Biochemist: The target is an SseB family protein from Listeria monocytogenes.

Target sequence: MNEQILLKNDDLLNIIKVLKTNYSKQVEEELYRQMQKSKLLLPAIIREENKISIVKIIDEKENEYLPVFTDWTNFQLYLDSTKESQPIVFTFNEYFNILVADLNLSGIVINPYSHNLVLSRENLNYLEKSQVNIQKGNKFL

Starting nanobody, numbered sequentially like the target: EVQLVESGGGLVQAGESLRLSCAASGSIGSDSLMGWYRQPPGKQREGVAAIINNEIEIYAESVKGRFAISKANAKNTVYLQMNSLRPEDTAVYYCKVYKGSDSYWGQGTQVTVSS

A model of the two together, with the target as the first chain:
Amino acid sequence: MNEQILLKNDDLLNIIKVLKTNYSKQVEEELYRQMQKSKLLLPAIIREENKISIVKIIDEKENEYLPVFTDWTNFQLYLDSTKESQPIVFTFNEYFNILVADLNLSGIVINPYSHNLVLSRENLNYLEKSQVNIQKGNKFL
Amino acid sequence: EVQLVESGGGLVQAGESLRLSCAASGSIGSDSLMGWYRQPPGKQREGVAAIINNEIEIYAESVKGRFAISKANAKNTVYLQMNSLRPEDTAVYYCKVYKGSDSYWGQGTQVTVSS
């Protein structure tokens, strides 16, 4: 519970702001590096026996996205949207696995009710390749 | 290498139930990702349900409330309980398992729902 309230991603948030005002490939690559090190909040519905249902959002073209939030304040903006959900802290590998598992997702969106940074599956495939290259020394990869 | 054996498909009438099973050979660990996917006639393969770490359940909107995924870790088996079946659920259903950076598909099992 307190982990969700105390979560901070100041470095990631600064990178997102720079990317949206002054795009460059170097900033985009730094975004990916920071995402791999970051924990984010995801809305979820707690079900019986400690099962968790993931909440998705839909754009006007009916594309489904996994919403992720850098901090409690940005998550609270989502709570105004009438869903009964609780924030759960996910690592990059955990929320990336959700995207891998759900072929219907078009991507993720970071802070959809403020910064609204949309990352498509194509962006995330690049991120996955970058993570594998960085982690080549891992015995399980 | 992981081999996947799917079973439980068949022909049923709308409103009936089916339970699909997918048994995995070899060790896949408790932190594995397992899921069910389907390919309706003339359409691309789409996600149906997935379970991550025997904890996180993901469902397509079209099956939410009707389908339930579960995993029996001791048997390396994932199940898909399909209730209130509709003709639109007609498809070849595939199991997929991730082990590390590798993934494995089953051969598929046909589910046909007649009206």
């Amino acid at each position: 519970m307190n982990e969700q309230i105390l979560l901070k991603n100041d470095d990631l948030l600064n990178i997102i702001k720079v990317l949206k005002t002054n795009y460059s490939k170097q900033v985009e690559e730094e975004l990916y590096r920071q995402m791999q090190k970051s924990k984010l909040l995801l809305p979820a519905i707690i079900r019986e026996e400690n099962k968790i249902s993931i909440v998705k959002i839909i754009d006007e073209k009916e594309n489904e996205y996994l919403p992720v939030f850098t901090d409690w304040t940005n998550f609270q903006l989502y709570l105004d949207s009438t869903k009964e959900s609780q924030p759960i802290v996910f690592t990059f590998n955990e929320y990336f696995n959700i995207l891998v598992a759900d072929l219907n997702l078009s991507g993720i969106v970071i802070n959809p009710y403020s910064h609204n940074l949309v990352l498509s599956r194509e962006n995330l495939n690049y991120l996955e390749k970058s993570q594998v290259n960085i982690q080549k020394g891992n015995k399980f990869l | 290498e992981v081999q996947l054996v799917e079973s439980g498909g068949g022909l049923v009438q709308a409103g009936e139930s089916l339970r699909l099973s997918c048994a995995a050979s070899g060790s896949i660990g408790s932190d594995s990702l397992m899921g069910w996917y389907r390919q309706p006639p003339g359409k691309q393969r789409e996600g149906v349900a997935a379970i991550i770490n025997n904890e996180i359940e993901i469902y397509a909107e079209s099956v939410k409330g009707r389908f339930a995924i579960s995993k029996a870790n001791a048997k390396n088996t994932v199940y898909l309980q399909m209730n209130s079946l509709r003709p639109e659920d007609t498809a070849v259903y595939y199991c997929k398992v991730y082990k590390g950076s590798d993934s494995y598909w089953g051969q598929g099992t046909q589910v046909t729902v007649s009206s």

Structural biologist: All structures and outcomes here are computed, so better or worse refers to the predicted interface, with no measurement behind it.

Biochemist: What does N53Q do in the nanobody's CDR2?

Structural biologist: N53 has no lasting contact with the target. The predicted effect of lengthening it is negative. The variant cannot be placed reliably on the target, and the contacts don't explain why. The starting sequence remains the working design.

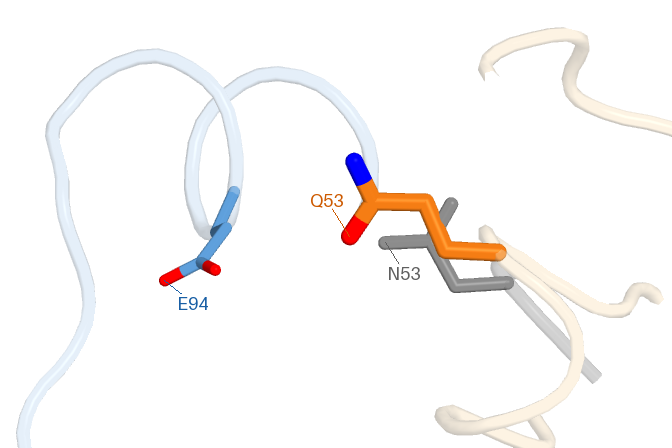
N53Q near target E94, with the old side chain gray, the new one orange and target residues blue. The close-ups each come from a single predicted structure, whose polar contacts are dashed; the text follows the consensus of the predictions, so the two can differ.

Biochemist: And I52L, next door?

Structural biologist: The nanobody's I52 rests against N97 and I98 on a target helix. This mutation has a negative predicted effect, with no dependable binding geometry. Leucine branches farther from the backbone, which may fit less well in this version of the nanobody. Isoleucine stays.

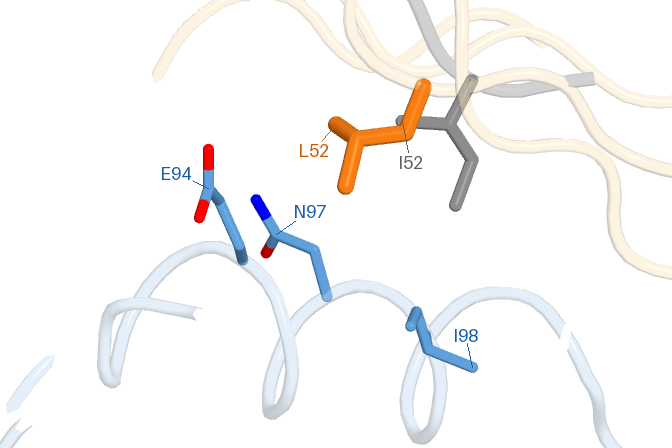
I52L with target E94, N97 and I98.

Biochemist: What about K96M, at the base of CDR3?

Structural biologist: K96 makes no consistent target contact. Here the predicted effect is positive, and K96M enters the working design. Methionine grazes target V100, while the nanobody's L33 gains contact with V100 and its A50 with target A101. Its N54 loses a hydrogen bond to target K51. Removing a charge beside this nonpolar patch probably lets the surfaces sit closer.

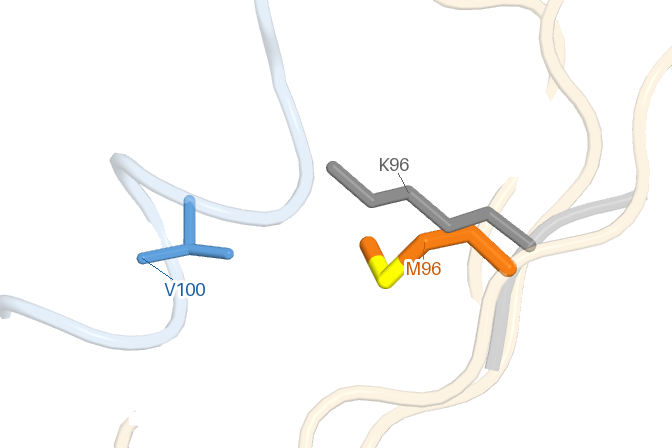
K96M beside target V100.

Biochemist: How does Y98V fare in the same loop?

Structural biologist: The ring of Y98 lies against target V100. The predicted effect is strongly negative, and no trustworthy complex emerges. Valine is hydrophobic too, but presumably cannot replace what the full tyrosine side chain supplies. Y98 is kept.

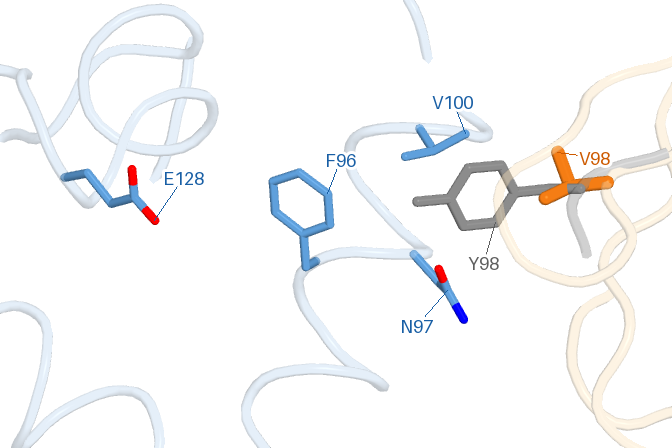
Y98V with target F96, N97, V100 and E128.

Biochemist: Suppose L33I in CDR1 comes together with I56L and I58L in CDR2.

Structural biologist: L33 touches target N97, V100 and A101. I56 meets target I52, I54 and F90, and I58 meets target I98 and D102. Together they have a negative predicted effect and are not adopted.

I33 keeps the same partners. L56 trades target F90 for S53 and I98, while L58 trades D102 for I54 and A101. The nanobody's E57 gains a salt bridge to target K51. The rearranged CDR2 packing may be the cost, but this variant cannot separate the mutations.

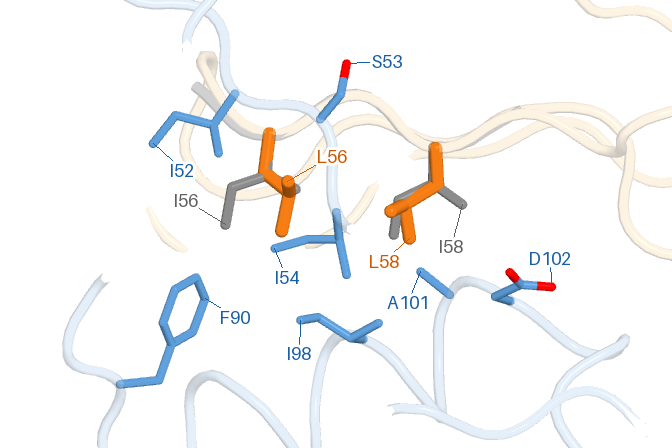
I56L and I58L among target I52, S53, I54, F90, I98, A101 and D102.

Biochemist: What happens with Y98F?

Structural biologist: This removes only the hydroxyl from the ring that contacts target V100. The predicted effect is negative, and by a wide margin, so tyrosine stays. Phenylalanine still touches V100, so the contacts don't account for the loss. Taken with the valine result, it suggests that the hydroxyl matters, although no hydrogen bond from it to the target is evident.

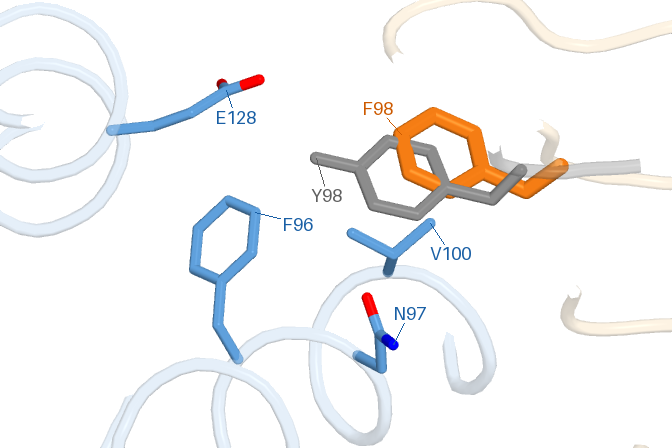
Y98F with target F96, N97, V100 and E128.

Biochemist: And L33R?

Structural biologist: L33 covers target N97, V100 and A101. Arginine brings a large negative predicted effect and is rejected. The variant has no well-defined placement, probably because a long, charged side chain is costly to bury against small nonpolar residues.

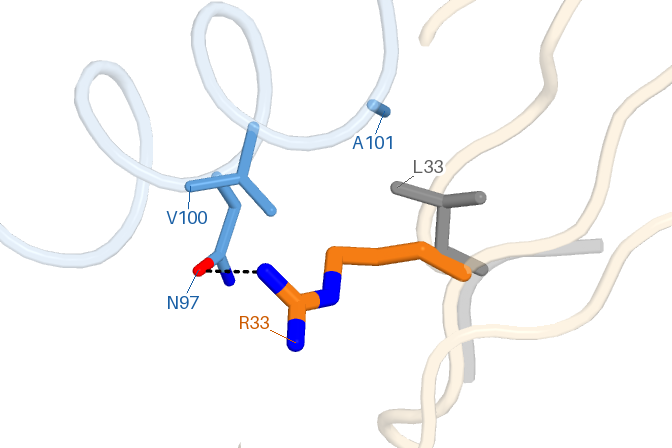
L33R facing target N97, V100 and A101.

Biochemist: What does I56L do alone?

Structural biologist: I56 nestles among I52, I54 and F90 on the target's strands. The predicted effect is sharply negative, with no reliable docking, so I56 stays. Isoleucine branches at the beta carbon and suits an extended backbone. That may matter here, where the flanking E55 and E57 make backbone hydrogen bonds to a target strand.

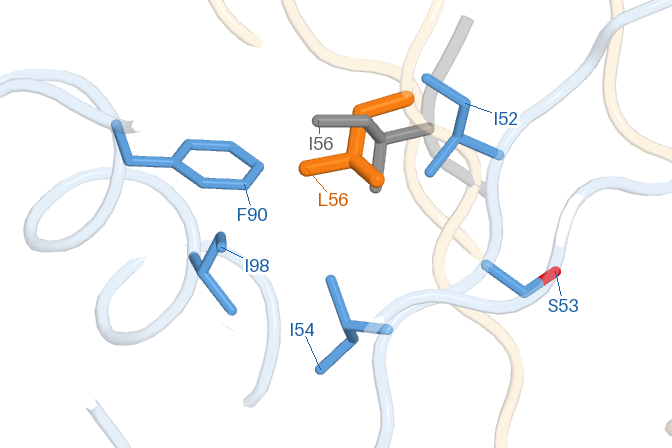
I56L with target I52, S53, I54, F90 and I98.

Biochemist: And L33I alone?

Structural biologist: It replaces the leucine over target N97, V100 and A101 with its isomer. The predicted effect is positive, and the working design now carries L33I and K96M. The partners are unchanged, so a better shape match is only an inference. This also points to the CDR2 mutations as the trouble in the earlier combination.

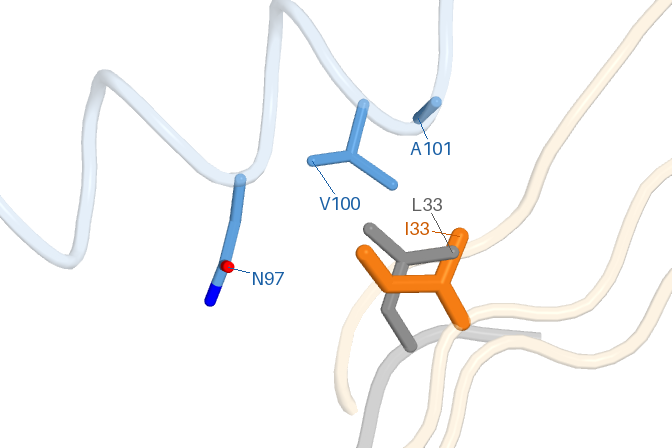
L33I against target N97, V100 and A101.

Biochemist: Now take N53Q with S101R and S103Y in CDR3.

Structural biologist: N53 and S103 have no regular target partners, and S101 just brushes target E128. For the set, the predicted effect is positive, and all three join the working design.

R101 forms a salt bridge with E128. Y103 lies against target V100 and L103 and hydrogen bonds to the backbone of V100. Q53 still has no stable partner. Elsewhere, the nanobody's Y37 gains a hydrogen bond to the target L103 backbone, E57 pairs its backbone with target I54, and I58 also reaches I54. The longer CDR3 side chains plausibly extend the interface, but neither is isolated, so the credit stays shared.

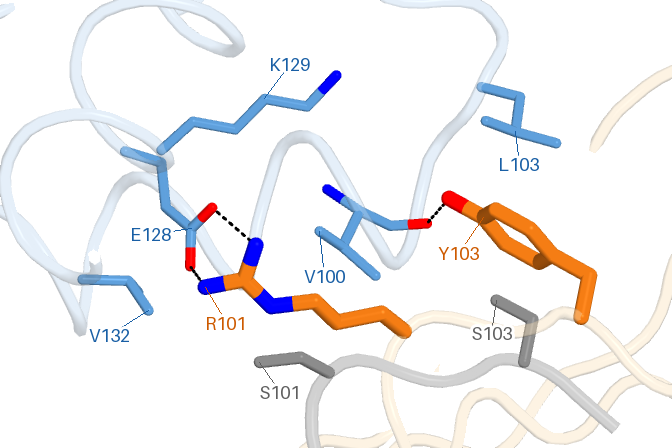
S101R and S103Y with target V100, L103, E128, K129 and V132.

Biochemist: How does I56L behave in this background?

Structural biologist: I56 now contacts target I54 and F90. Again the predicted effect is strongly negative, and isoleucine is retained. The nanobody shifts, leaving L56 against target V132 and K136. It loses the backbone hydrogen bonds from its G47 to target N104 and its E57 to target I54, along with the packing of Y103 on V100. Isoleucine's shape seems to help hold the whole arrangement in register.

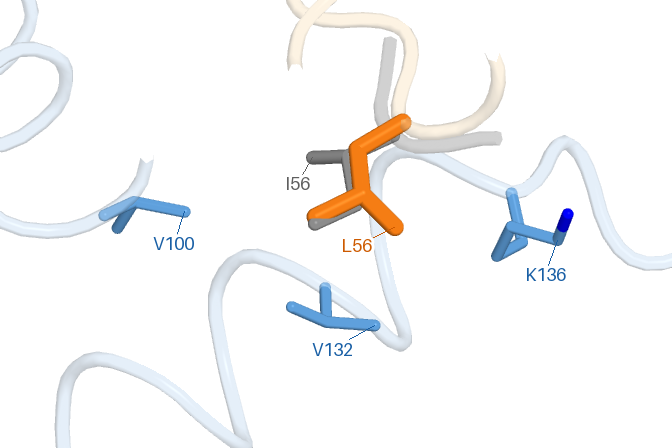
I56L with target V100, V132 and K136, the earlier binder superposed on the variant's pose.

Biochemist: And I52L in this background?

Structural biologist: The nanobody's I52 sits against target N97, I98 and A101. This time the predicted effect is neutral, and the working design is unchanged.

Leucine only skims those residues. The nanobody's Q53 gains a hydrogen bond to target N97, its E57 a backbone pairing with target N50, and its I58 contact with target I52. Meanwhile its A50 loses target A101, its I56 loses target I54, and its E55 no longer pairs with target I52. These changes may cancel, and the more developed interface may absorb a mutation that the starting one could not.

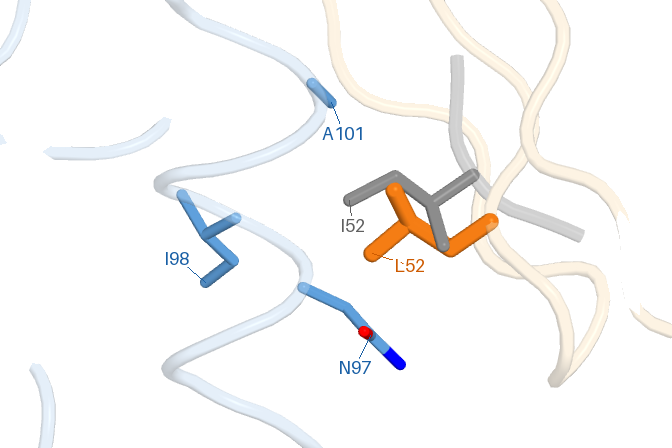
I52L with target N97, I98 and A101.

Biochemist: What about S32A in CDR1?

Structural biologist: S32 has no persistent target contact, and the predicted effect is essentially nil. Alanine finds no partner either, so the hydroxyl appears to matter little here. The working design keeps serine.

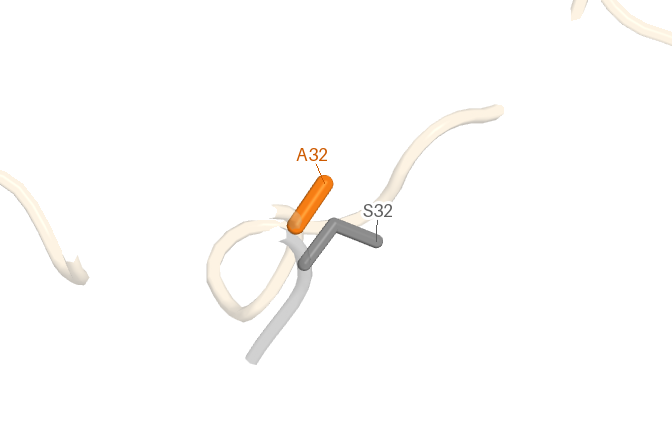
S32A, with no target residue close enough to draw.

Biochemist: What comes of combining N54R, E57K and R101D?

Structural biologist: In the working design as now modelled, N54 hydrogen bonds to target K51, E57 pairs its backbone with target I52 and I54, and R101 bridges to target E128. The predicted effect is heavily negative, and none is kept.

The nanobody binds in a different orientation. R54 has no steady partner, and K57 only grazes target Q135. D101 pairs with the target I54 backbone and forms a salt bridge to K56, but lies near the like-charged target D102. In the previous orientation, the new charges would probably clash with K51 and E128, though no single mutation can be blamed.

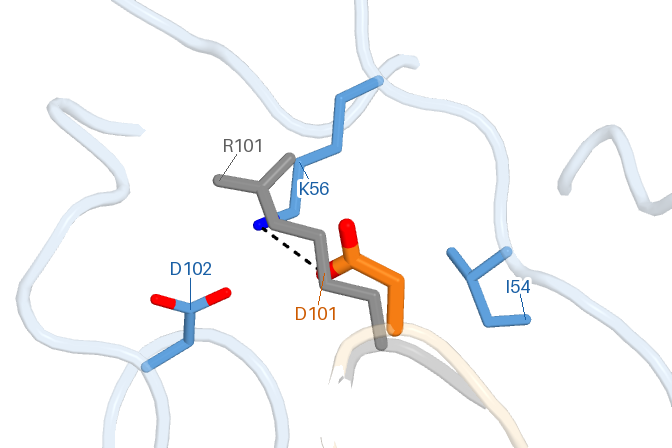
R101D with target I54, K56 and D102, the earlier binder superposed on the variant's pose.

Biochemist: And E57W?

Structural biologist: E57 makes those backbone hydrogen bonds with target I52 and I54. A large negative effect is predicted, so glutamate stays. The nanobody settles differently, with tryptophan against target K139. Backbone pairing can evidently depend on the side chain: both replacements here remove a negative charge near target K51, and tryptophan may also crowd the strand.

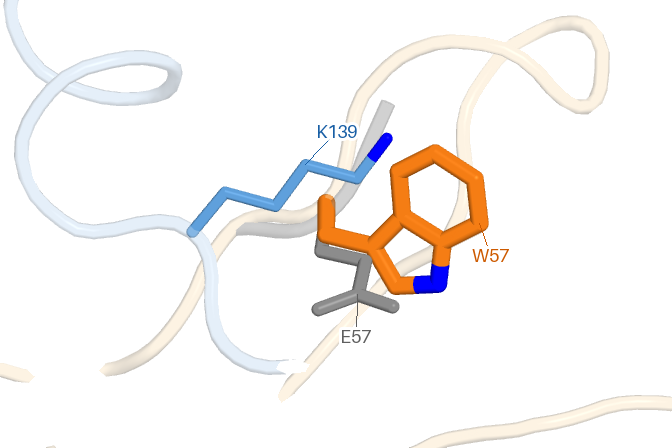
E57W beside target K139, the earlier binder superposed on the variant's pose.

Biochemist: What does D102R do in the nanobody's CDR3?

Structural biologist: That aspartate has no sustained target contact. Reversing its charge has a positive predicted effect, and D102R joins the working design. Arginine has no sustained contact either, so direct interactions don't explain the gain. Longer-range attraction to acidic residues such as target E128, or a change in the loop's preferred shape, could contribute.

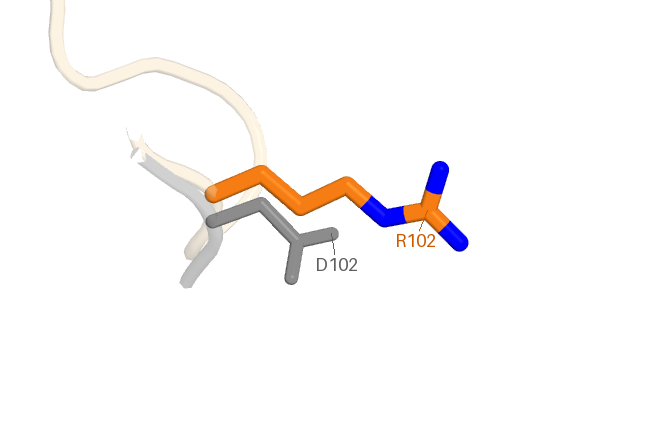
D102R, with no target residue close enough to draw.

Biochemist: And I52T?

Structural biologist: The nanobody's I52 still contacts target N97, I98 and A101. The predicted effect is about neutral, so isoleucine remains. The smaller threonine keeps N97 and I98 but loses A101. The nanobody's Q53 hydrogen bonds to target N97, and its E57 and Y59 reach target S53, while E55 loses its pairing with target I52. As with leucine in the more developed interface, neighbours seem to compensate.

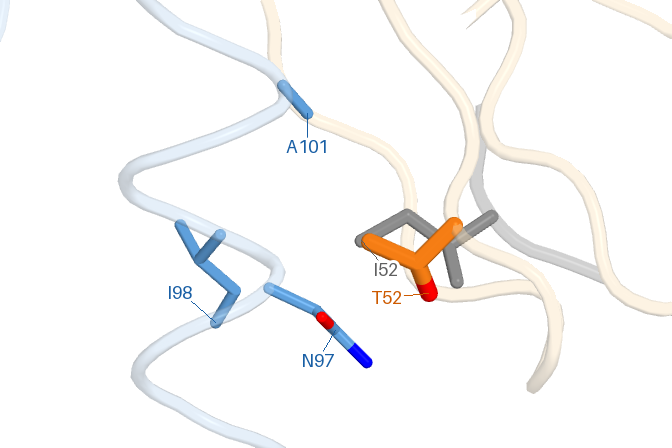
I52T with target N97, I98 and A101.

Biochemist: Which design comes out best overall?

Structural biologist: The one carrying L33I, N53Q, K96M, S101R, D102R and S103Y. Its predicted interface is far better than the starting one and is modelled with confidence.

Final sequence: EVQLVESGGGLVQAGESLRLSCAASGSIGSDSIMGWYRQPPGKQREGVAAIIQNEIEIYAESVKGRFAISKANAKNTVYLQMNSLRPEDTAVYYCMVYKGRRYYWGQGTQVTVSS

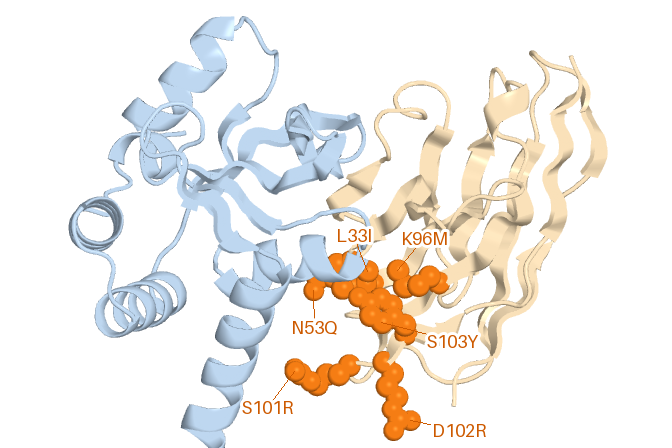
The final complex, with the target pale blue, the binder pale orange and the side chains that differ from the start as orange spheres.

Biochemist: So what does this target want from a binder?

Structural biologist: The predictions favor nonpolar cover for the target helix bearing N97, I98, V100 and A101. The nanobody supplies it with I33, A50, I52, M96 and Y98. Isoleucine does best among the residues tried at 33, methionine beats lysine at 96, and 98 prefers the complete tyrosine. Position 52 is more forgiving once the surrounding interface improves.

They also favor CDR2 running along the target's I52 to K56 strand, with backbone hydrogen bonds from E55, E57 and Y59, and with I56 and I58 providing hydrophobic packing. Framework residues contribute too: Y37 and W105 meet target L103, and G47 hydrogen bonds to target N104. In CDR3, the favored combination has R101 opposite target E128, Y103 against target V100 and L103, and arginine at 102, though that last preference is unexplained.

The predictions argue against a charge at nanobody position 33, leucine at 56, tryptophan at 57, valine or phenylalanine at 98, and combined charge changes that would put like charges opposite target K51 and E128.